Side-chain changes in a minibinder against a restriction endonuclease domain

The target is a restriction endonuclease domain-containing protein from Haliscomenobacteraceae, possibly a single domain of it.

Target sequence: MTLSSGAKTQDIPSYLIYEMDDGRPIYYKGYKEVLAGTKDFEAIMADSTLQAWLKSELCALLKILLPAGYIITVGEQGLQLGKLKWRAADVAIFKKENFVLSNHYSSKAPDIAIEIDTKADLDSPGASIDYFDRKNRQLFEFGVKKVIWIFTEVHMIKVLVPGEDMQHFEWEEDITVMEGVQFNLQKIVDQLL

Starting binder sequence: SLDLAALPIPPGPYGISLARVLGQAELVASSDDDDEDDEEIMEILVEMAEDIMEFWERERAAR

Predicted complex (target, then binder):
């Protein structure tokens, strides 16, 4: 494998790296504004109120619904997929035997990863298609069994399972996390209103 | 050279960025593989850590 020198030879500082794709750095959305001095780094790392609230509500609901033997984390949960390969997940659900409580990113795969939008900069050509496809494939290779993407601006959910076609849902539809465990984003939002 | 184990951990987002790099360094150091790229990878990781610490120090000094 040819190692990418992009993390060193680019003019973009390393602290702006959000994820690492086989030595290829993926930067935070908003990193150009930080470099230009028009945004603070803290501002581009922070969740929006909506993202923070949805993570909180999903975590609370799923902690009630998940069967014994599962651990849920909220995040970002760091995942060390390999050398110069790391990804982040907003919510991760692990079987207990695959969960290690430590000060490190997890080297073991959750069964389920749930993403609420992305903090990744998707401005490069093909990045939105290339980014999601590459991340999903890498998570599946790592051992993740299902990835659920929540898109807050268009109110859409995509569910991916290895070897199956991607499924698309509206927020008003029940989303199966695992057998017997479901959530419905619109019902969650309706409780606030 | 920079001793990764001795680094102070910055607060907030710089600390998050550094933790990622340190996790990678531990993964490379603990690998059973005889990967001929490991020394080059460690060099990259040290340089990334140096970048993070440099920017944090500059931000701290500017306050």
């Amino acid at each position: 494998m040819t190692l990418s020198s992009g993390a060193k030879t680019q003019d973009i500082p390393s602290y702006l790296i959000y994820e690492m794709d086989d030595g290829r750095p993926i930067y935070y959305k908003g990193y150009k504004e930080v470099l230009a001095g028009t945004k603070d780094f803290e501002a581009i790392m922070a969740d929006s109120t909506l993202q923070a609230w949805l993570k909180s509500e999903l975590c609370a609901l799923l902690k009630i619904l998940l069967p014994a033997g599962y651990i849920i984390t909220v995040g970002e949960q760091g995942l060390q997929l390999g050398k110069l390969k790391w990804r982040a997940a907003d919510v991760a659900i692990f079987k207990k035997e695959n969960f290690v409580l430590s000060n490190h990113y997890s080297s073991k795969a959750p069964d389920i990863a749930i993403e609420i939008d992305t903090k990744a900069d998707l401005d490069s050509p093909g990045a939105s298609i290339d980014y999601f496809d590459r991340k999903n494939r890498q998570l599946f290779e790592f051992g993740v069994k299902k990835v659920i993407w929540i898109f807050t601006e268009v109110h859409m959910i995509k569910v991916l399972v290895p070897g199956e076609d991607m499924q698309h849902f509206e927020w008003e539809e029940d989303i199966t996390v695992m057998e017997g465990v479901q959530f419905n984003l619109q019902k969650i939002v309706d409780q606030l209103l | 050279s920079l001793d990764l184990a001795a680094l102070p951990i910055p607060p907030g987002p710089y600390g998050i960025s550094l933790a990622r790099v340190l996790g990678q360094a531990e993964l490379v150091a603990s690998s059973d593989d005889d990967d001929e790229d490991d020394e080059e990878i460690m060099e990259i990781l040290v340089e990334m850590a140096e970048d993070i610490m440099e920017f944090w120090e500059r931000e701290r000094a500017a306050r």

All structures and outcomes here are computed predictions, and none is measured.

The first mutant, I41→M + E47→D, is a predicted loss for binding relative to the starting design. Both positions lie in the binder's second helix, where I41 rests against target L3, K83 and L84, and E47 forms a salt bridge with target K8. Methionine is more flexible than isoleucine, and aspartate has less reach than glutamate. Either could matter, but the mutant cannot be placed reliably on the target, so its contacts are unknown.

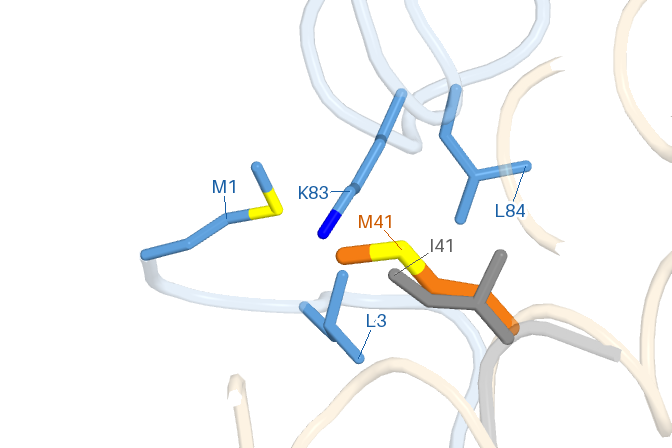
I41→M is shown with target M1, L3, K83 and L84, with the old side chain in gray, the new one in orange and target residues in blue. In every panel, a dashed line is a polar contact in that particular model; only those that persist from model to model count as bonds in the text.

With P13→D + D38→Y, predicted affinity goes down. Binder P13, in the first helix, lies against target F41, E42 and M45, while binder D38, in the second, pairs with target K83. The mutant puts a negative charge near E42 and removes one beside K83. Both look electrostatically unfavorable, though no trustworthy pose emerges to tell them apart.

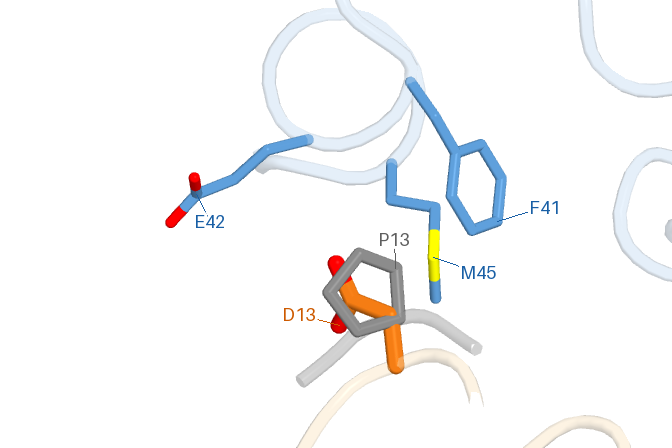
P13→D is shown with target F41, E42 and M45.

In modelled binding, the R20→L + L27→W mutant is severely impaired. In the first helix, binder R20 hydrogen-bonds to the backbone of target I17 and Y18 and to Y28 and Y105, forms a salt bridge with E76, and lies against W86 and Y105. Leucine can make none of those side-chain bonds. Tryptophan, meanwhile, adds bulk where binder L27 meets target G82 and K83. The pose is uncertain, and either change could be responsible.

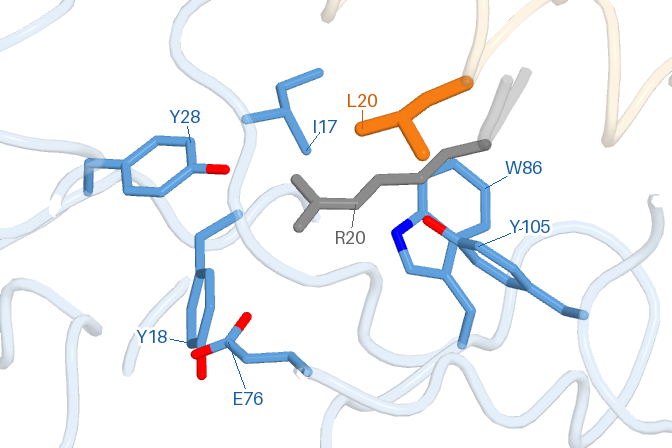
R20→L is shown with target I17, Y18, Y28, E76, W86 and Y105.

The D38→A + I52→S mutant is predicted to bind less tightly than the current lead, which is still the starting design. Alanine cannot keep the salt bridge to target K83, and serine offers little of the nonpolar surface that binder I52, in the second helix, presents to target Y15. Both losses are plausible causes, but the model settles on no clear arrangement.

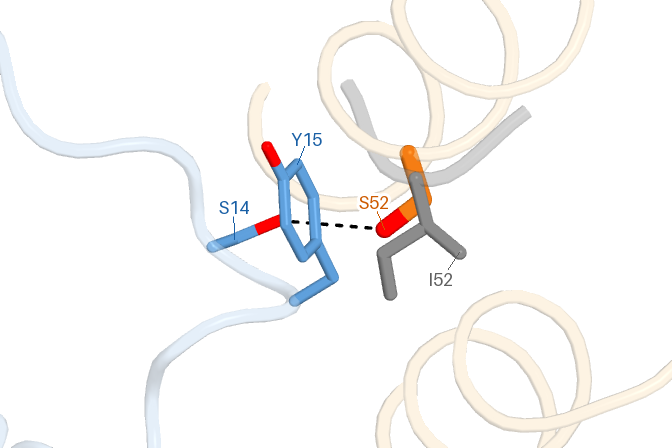
I52→S is shown with target S14 and Y15.

S17→G is predicted to be roughly neutral for binding. Binder S17, in the first helix, touches target Y15 and hydrogen-bonds to its backbone, whereas glycine keeps no consistent contact. Elsewhere, binder D33 gains a salt bridge to target K83, and binder R20 loses its bond to the target Y18 backbone. The serine appears dispensable, or its loss is offset. The lead is unchanged.

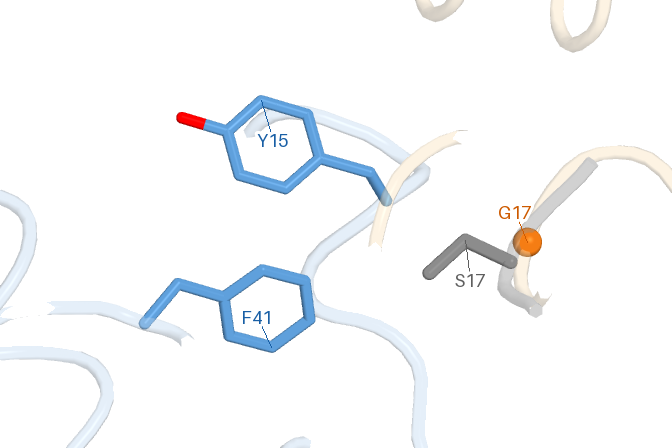
S17→G is shown with target Y15 and F41.

With P13→G, predicted affinity goes up. The binder gives up proline's packing against target F41, E42 and M45 and gains a backbone hydrogen bond to E42. Glycine has the amide hydrogen that proline lacks, and its small size may let the backbone approach. The D33 bridge appears and the R20 bond to target Y18 disappears here too, but both also did so in the neutral S17→G mutant, so they are unlikely explanations. P13→G is carried forward in the new lead.

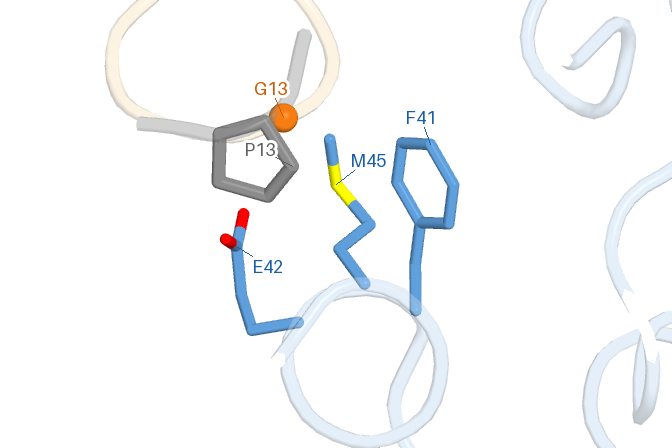
P13→G is shown with target F41, E42 and M45.

Modelled binding is impaired in the Q24→A mutant. Binder Q24, in the first helix, hydrogen-bonds to target Q80 and to the backbone of G82 and L84, and touches W86. Alanine keeps only the W86 contact, and the backbone bond from binder R20 to target Q80 also goes. The side-chain amide, which can both donate and accept hydrogen bonds, seems to hold this part of the helix in place.

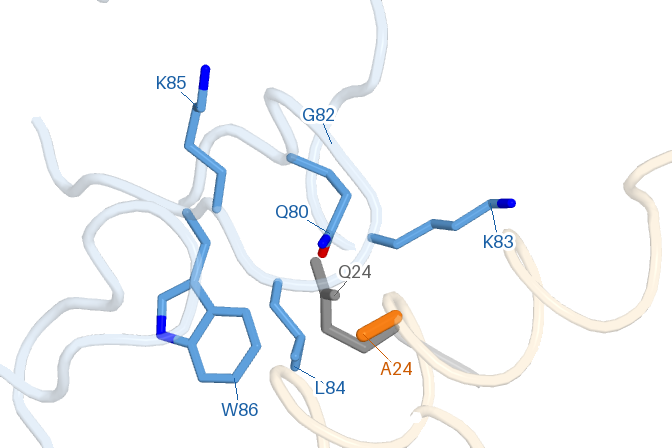
Q24→A is shown with target Q80, G82, K83, L84, K85 and W86.

The R20→E + G23→M mutant is expected to bind far less tightly than the current lead. Glutamate reverses the charge of binder R20 in a pocket that includes the acidic target E76. Methionine adds a long side chain one helical turn away, where binder G23 only grazes target Q80. Repulsion and crowding are both reasonable guesses, and there is no dependable pose to check them against.

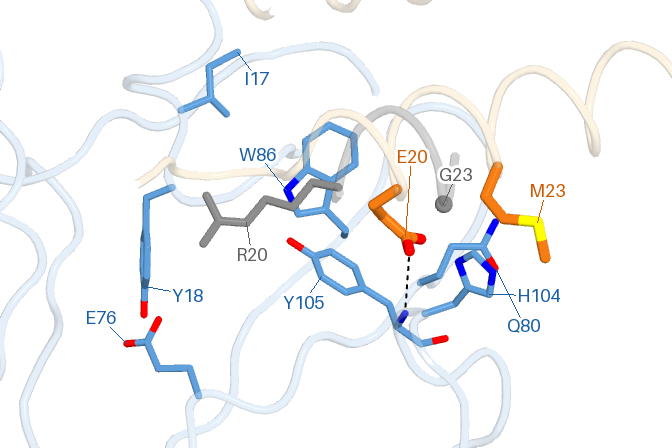
R20→E + G23→M is shown with target I17, Y18, E76, Q80, W86, H104 and Y105.

Q24→D is a large predicted loss for binding. Glutamine's bonds to target Q80, G82 and L84 come from a neutral amide, while aspartate is charged and can only accept hydrogen bonds. The mutant has no convincing pose, but since it fares worse than alanine, a carboxylate near the target's backbone oxygens probably carries a penalty beyond the missing bonds.

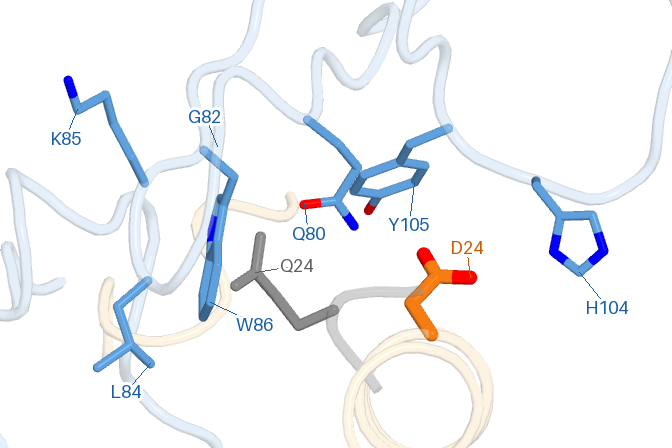
Q24→D, laid onto the earlier design's pose, is shown with target Q80, G82, L84, K85, W86, H104 and Y105.

With L27→F + E47→K, predicted affinity drops sharply. Phenylalanine keeps leucine's contacts with target G82 and K83 and also reaches Q80. Lysine loses the salt bridge to target K8 and finds no regular partner. The binder shifts, losing its R20 backbone bond to target Q80, its E26 bond to target H104 and its D51 packing on target S14. The larger ring or the reversed charge could drive this displacement.

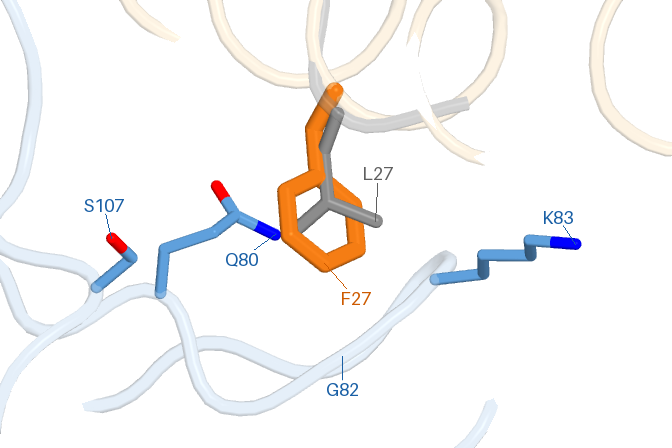
L27→F is shown with target Q80, G82, K83 and S107.

Modelled binding is improved in the I44→R mutant. Binder I44, in the second helix, packs against target L84. Arginine reaches further and hydrogen-bonds to the backbone of target G23, a likely source of the gain. The salt bridge from binder E47 to target K8 disappears, which suggests that the interface can do without it. I44→R joins P13→G in the lead.

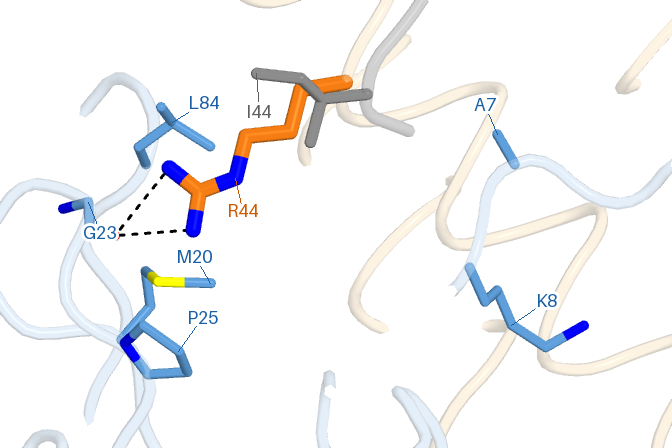
I44→R is shown with target A7, K8, M20, G23, P25 and L84.

The G13→R + S31→E mutant is predicted to bind much more weakly than the current lead. Arginine replaces glycine's backbone bond to target E42 with a salt bridge and lies against F41 and M45. In the binder's loop, S31 only brushes target K83, whereas glutamate forms a salt bridge with it. These contacts look favorable and do not explain the result. An added charge pair is no guarantee of a better design.

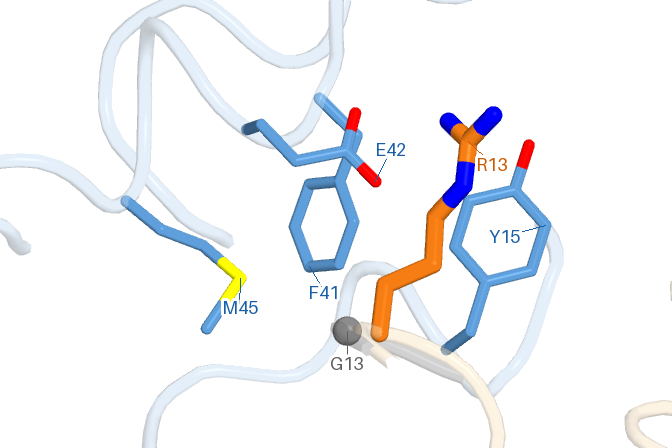
G13→R is shown with target Y15, F41, E42 and M45.

D35→Q is computed to be about neutral for binding. In the current lead this binder loop residue makes only glancing contact with target K83, and glutamine makes no lasting contact at all. There seems to be little to lose here, and the lead keeps D35.

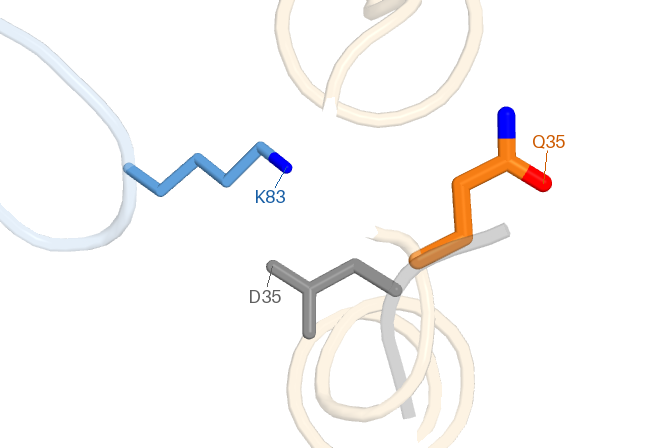
D35→Q is shown with target K83.

With Y14→G, predicted affinity falls. Binder Y14, in the first helix, packs against target Y15, while glycine merely skims target F41 and E42. Binder F55 also trades its contact with target P13 for one with F41. Losing the ring probably leaves this aromatic patch poorly covered, and a second consecutive glycine may loosen the helix.

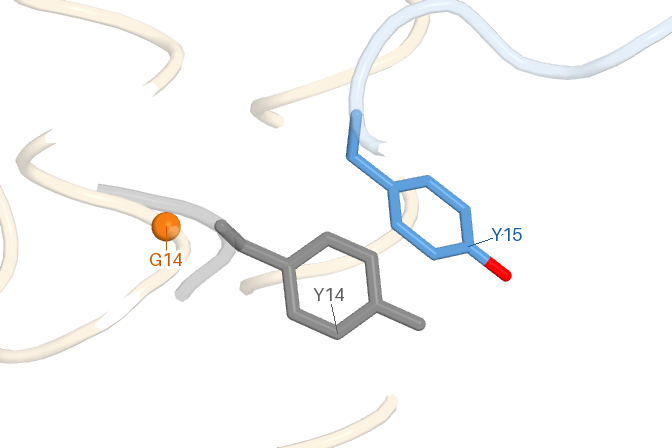
Y14→G is shown with target Y15.

Modelled binding is impaired in the R20→Q mutant. Glutamine keeps the backbone bond to target Q80 and the packing against W86 and Y105, but loses arginine's links to I17, Y28 and E76. The pose moves, separating binder Y14 from target Y15 and binder I16 from target M45. This isolated change suggests that packing is not enough at position 20, and that a polar link within the pocket helps seat the helix.

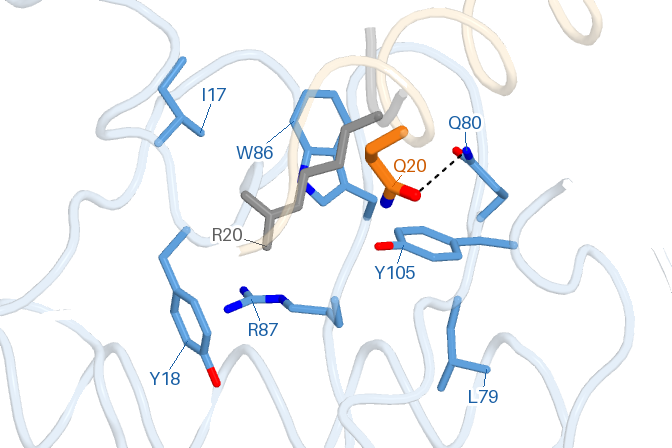
R20→Q is shown with target I17, Y18, Q80, W86 and Y105.

The Q24→N + F55→H mutant is expected to bind more tightly than the current lead. Asparagine is shorter than glutamine but keeps the amide, the bonds to target Q80, G82 and L84, and the contact with W86. Histidine, in the second helix, lies against target P13 and Y15 as phenylalanine did. Binder D51 loses a hydrogen bond to target S14. The contacts do not account for the gain, and neither change can be credited alone. Both are carried forward.

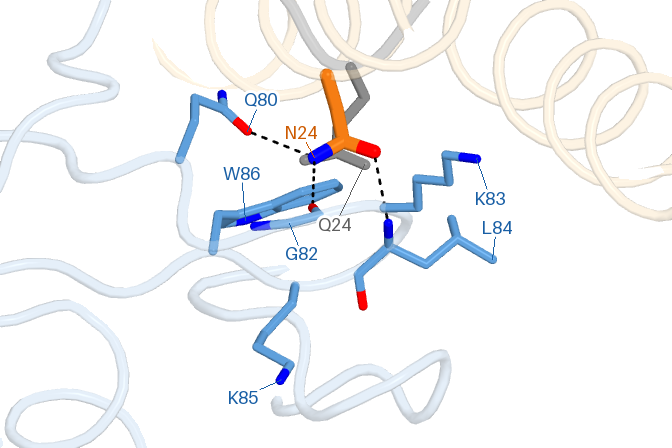
Q24→N is shown with target Q80, G82, K83, L84, K85 and W86.

R20→H is predicted to be roughly neutral for binding. Histidine loses arginine's bonds to target I17, Y18 and Y28, but hydrogen-bonds to E76 and keeps the contacts with Q80, W86 and Y105. New contacts join binder A19 to target Y105, the binder N24 backbone to target Q80, and binder L45 to target W86. These may compensate, as may the link to E76 that glutamine lacked, although glutamine was tried in an earlier lead. R20 is retained.

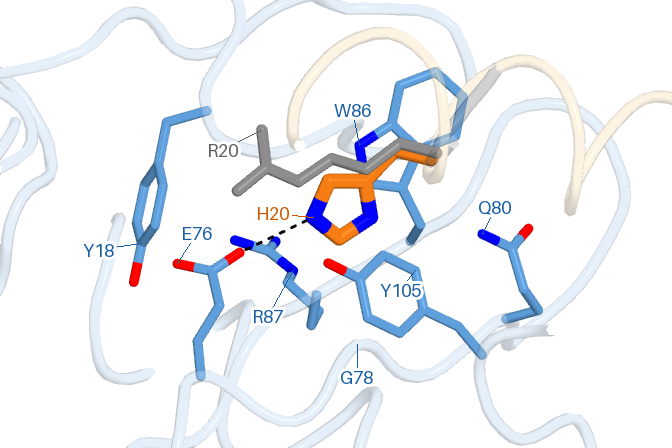
R20→H is shown with target Y18, E76, Q80, W86 and Y105.

The best design overall carries P13→G + Q24→N + I44→R + F55→H. It has a confidently modelled interface and is predicted to bind far better than the starting design.

Final binder sequence: SLDLAALPIPPGGYGISLARVLGNAELVASSDDDDEDDEEIMERLVEMAEDIMEHWERERAAR

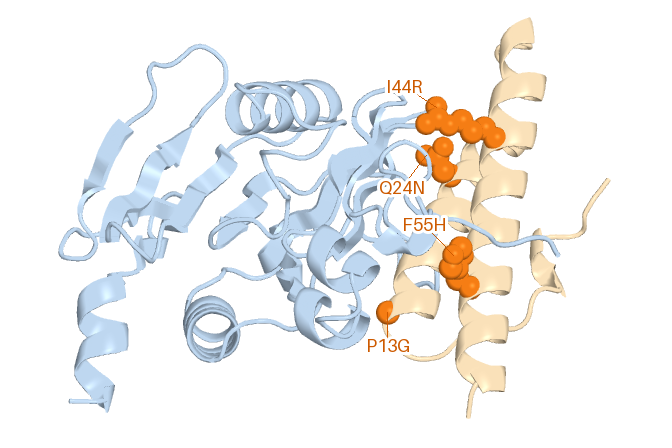
The whole final complex is shown with the target in pale blue, the binder in pale orange and the side chains that differ from the start as orange spheres.

Against this target, the predictions favor an interface centered on binder positions 20 and 24. Position 20 suits arginine or histidine, which pack against target W86 and Y105 while reaching E76. Position 24 suits a neutral amide that bonds to target Q80 and the backbone of G82 and L84. Around this center they favor glycine at binder position 13 beside target E42, tyrosine at 14 against target Y15, and arginine at 44 reaching the target G23 backbone. Either phenylalanine or histidine fits at 55, while positions 17 and 35 tolerate the changes tried.

The predictions most clearly disfavor alanine or aspartate at binder position 24, glutamine at 20 and glycine at 14. Paired changes give weaker grounds for avoiding charged residues at 13, leucine or glutamate at 20 and large rings at 27. On the same limited evidence, they favor keeping binder D38 beside target K83, I41 against target K83 and L84, and I52 against target Y15.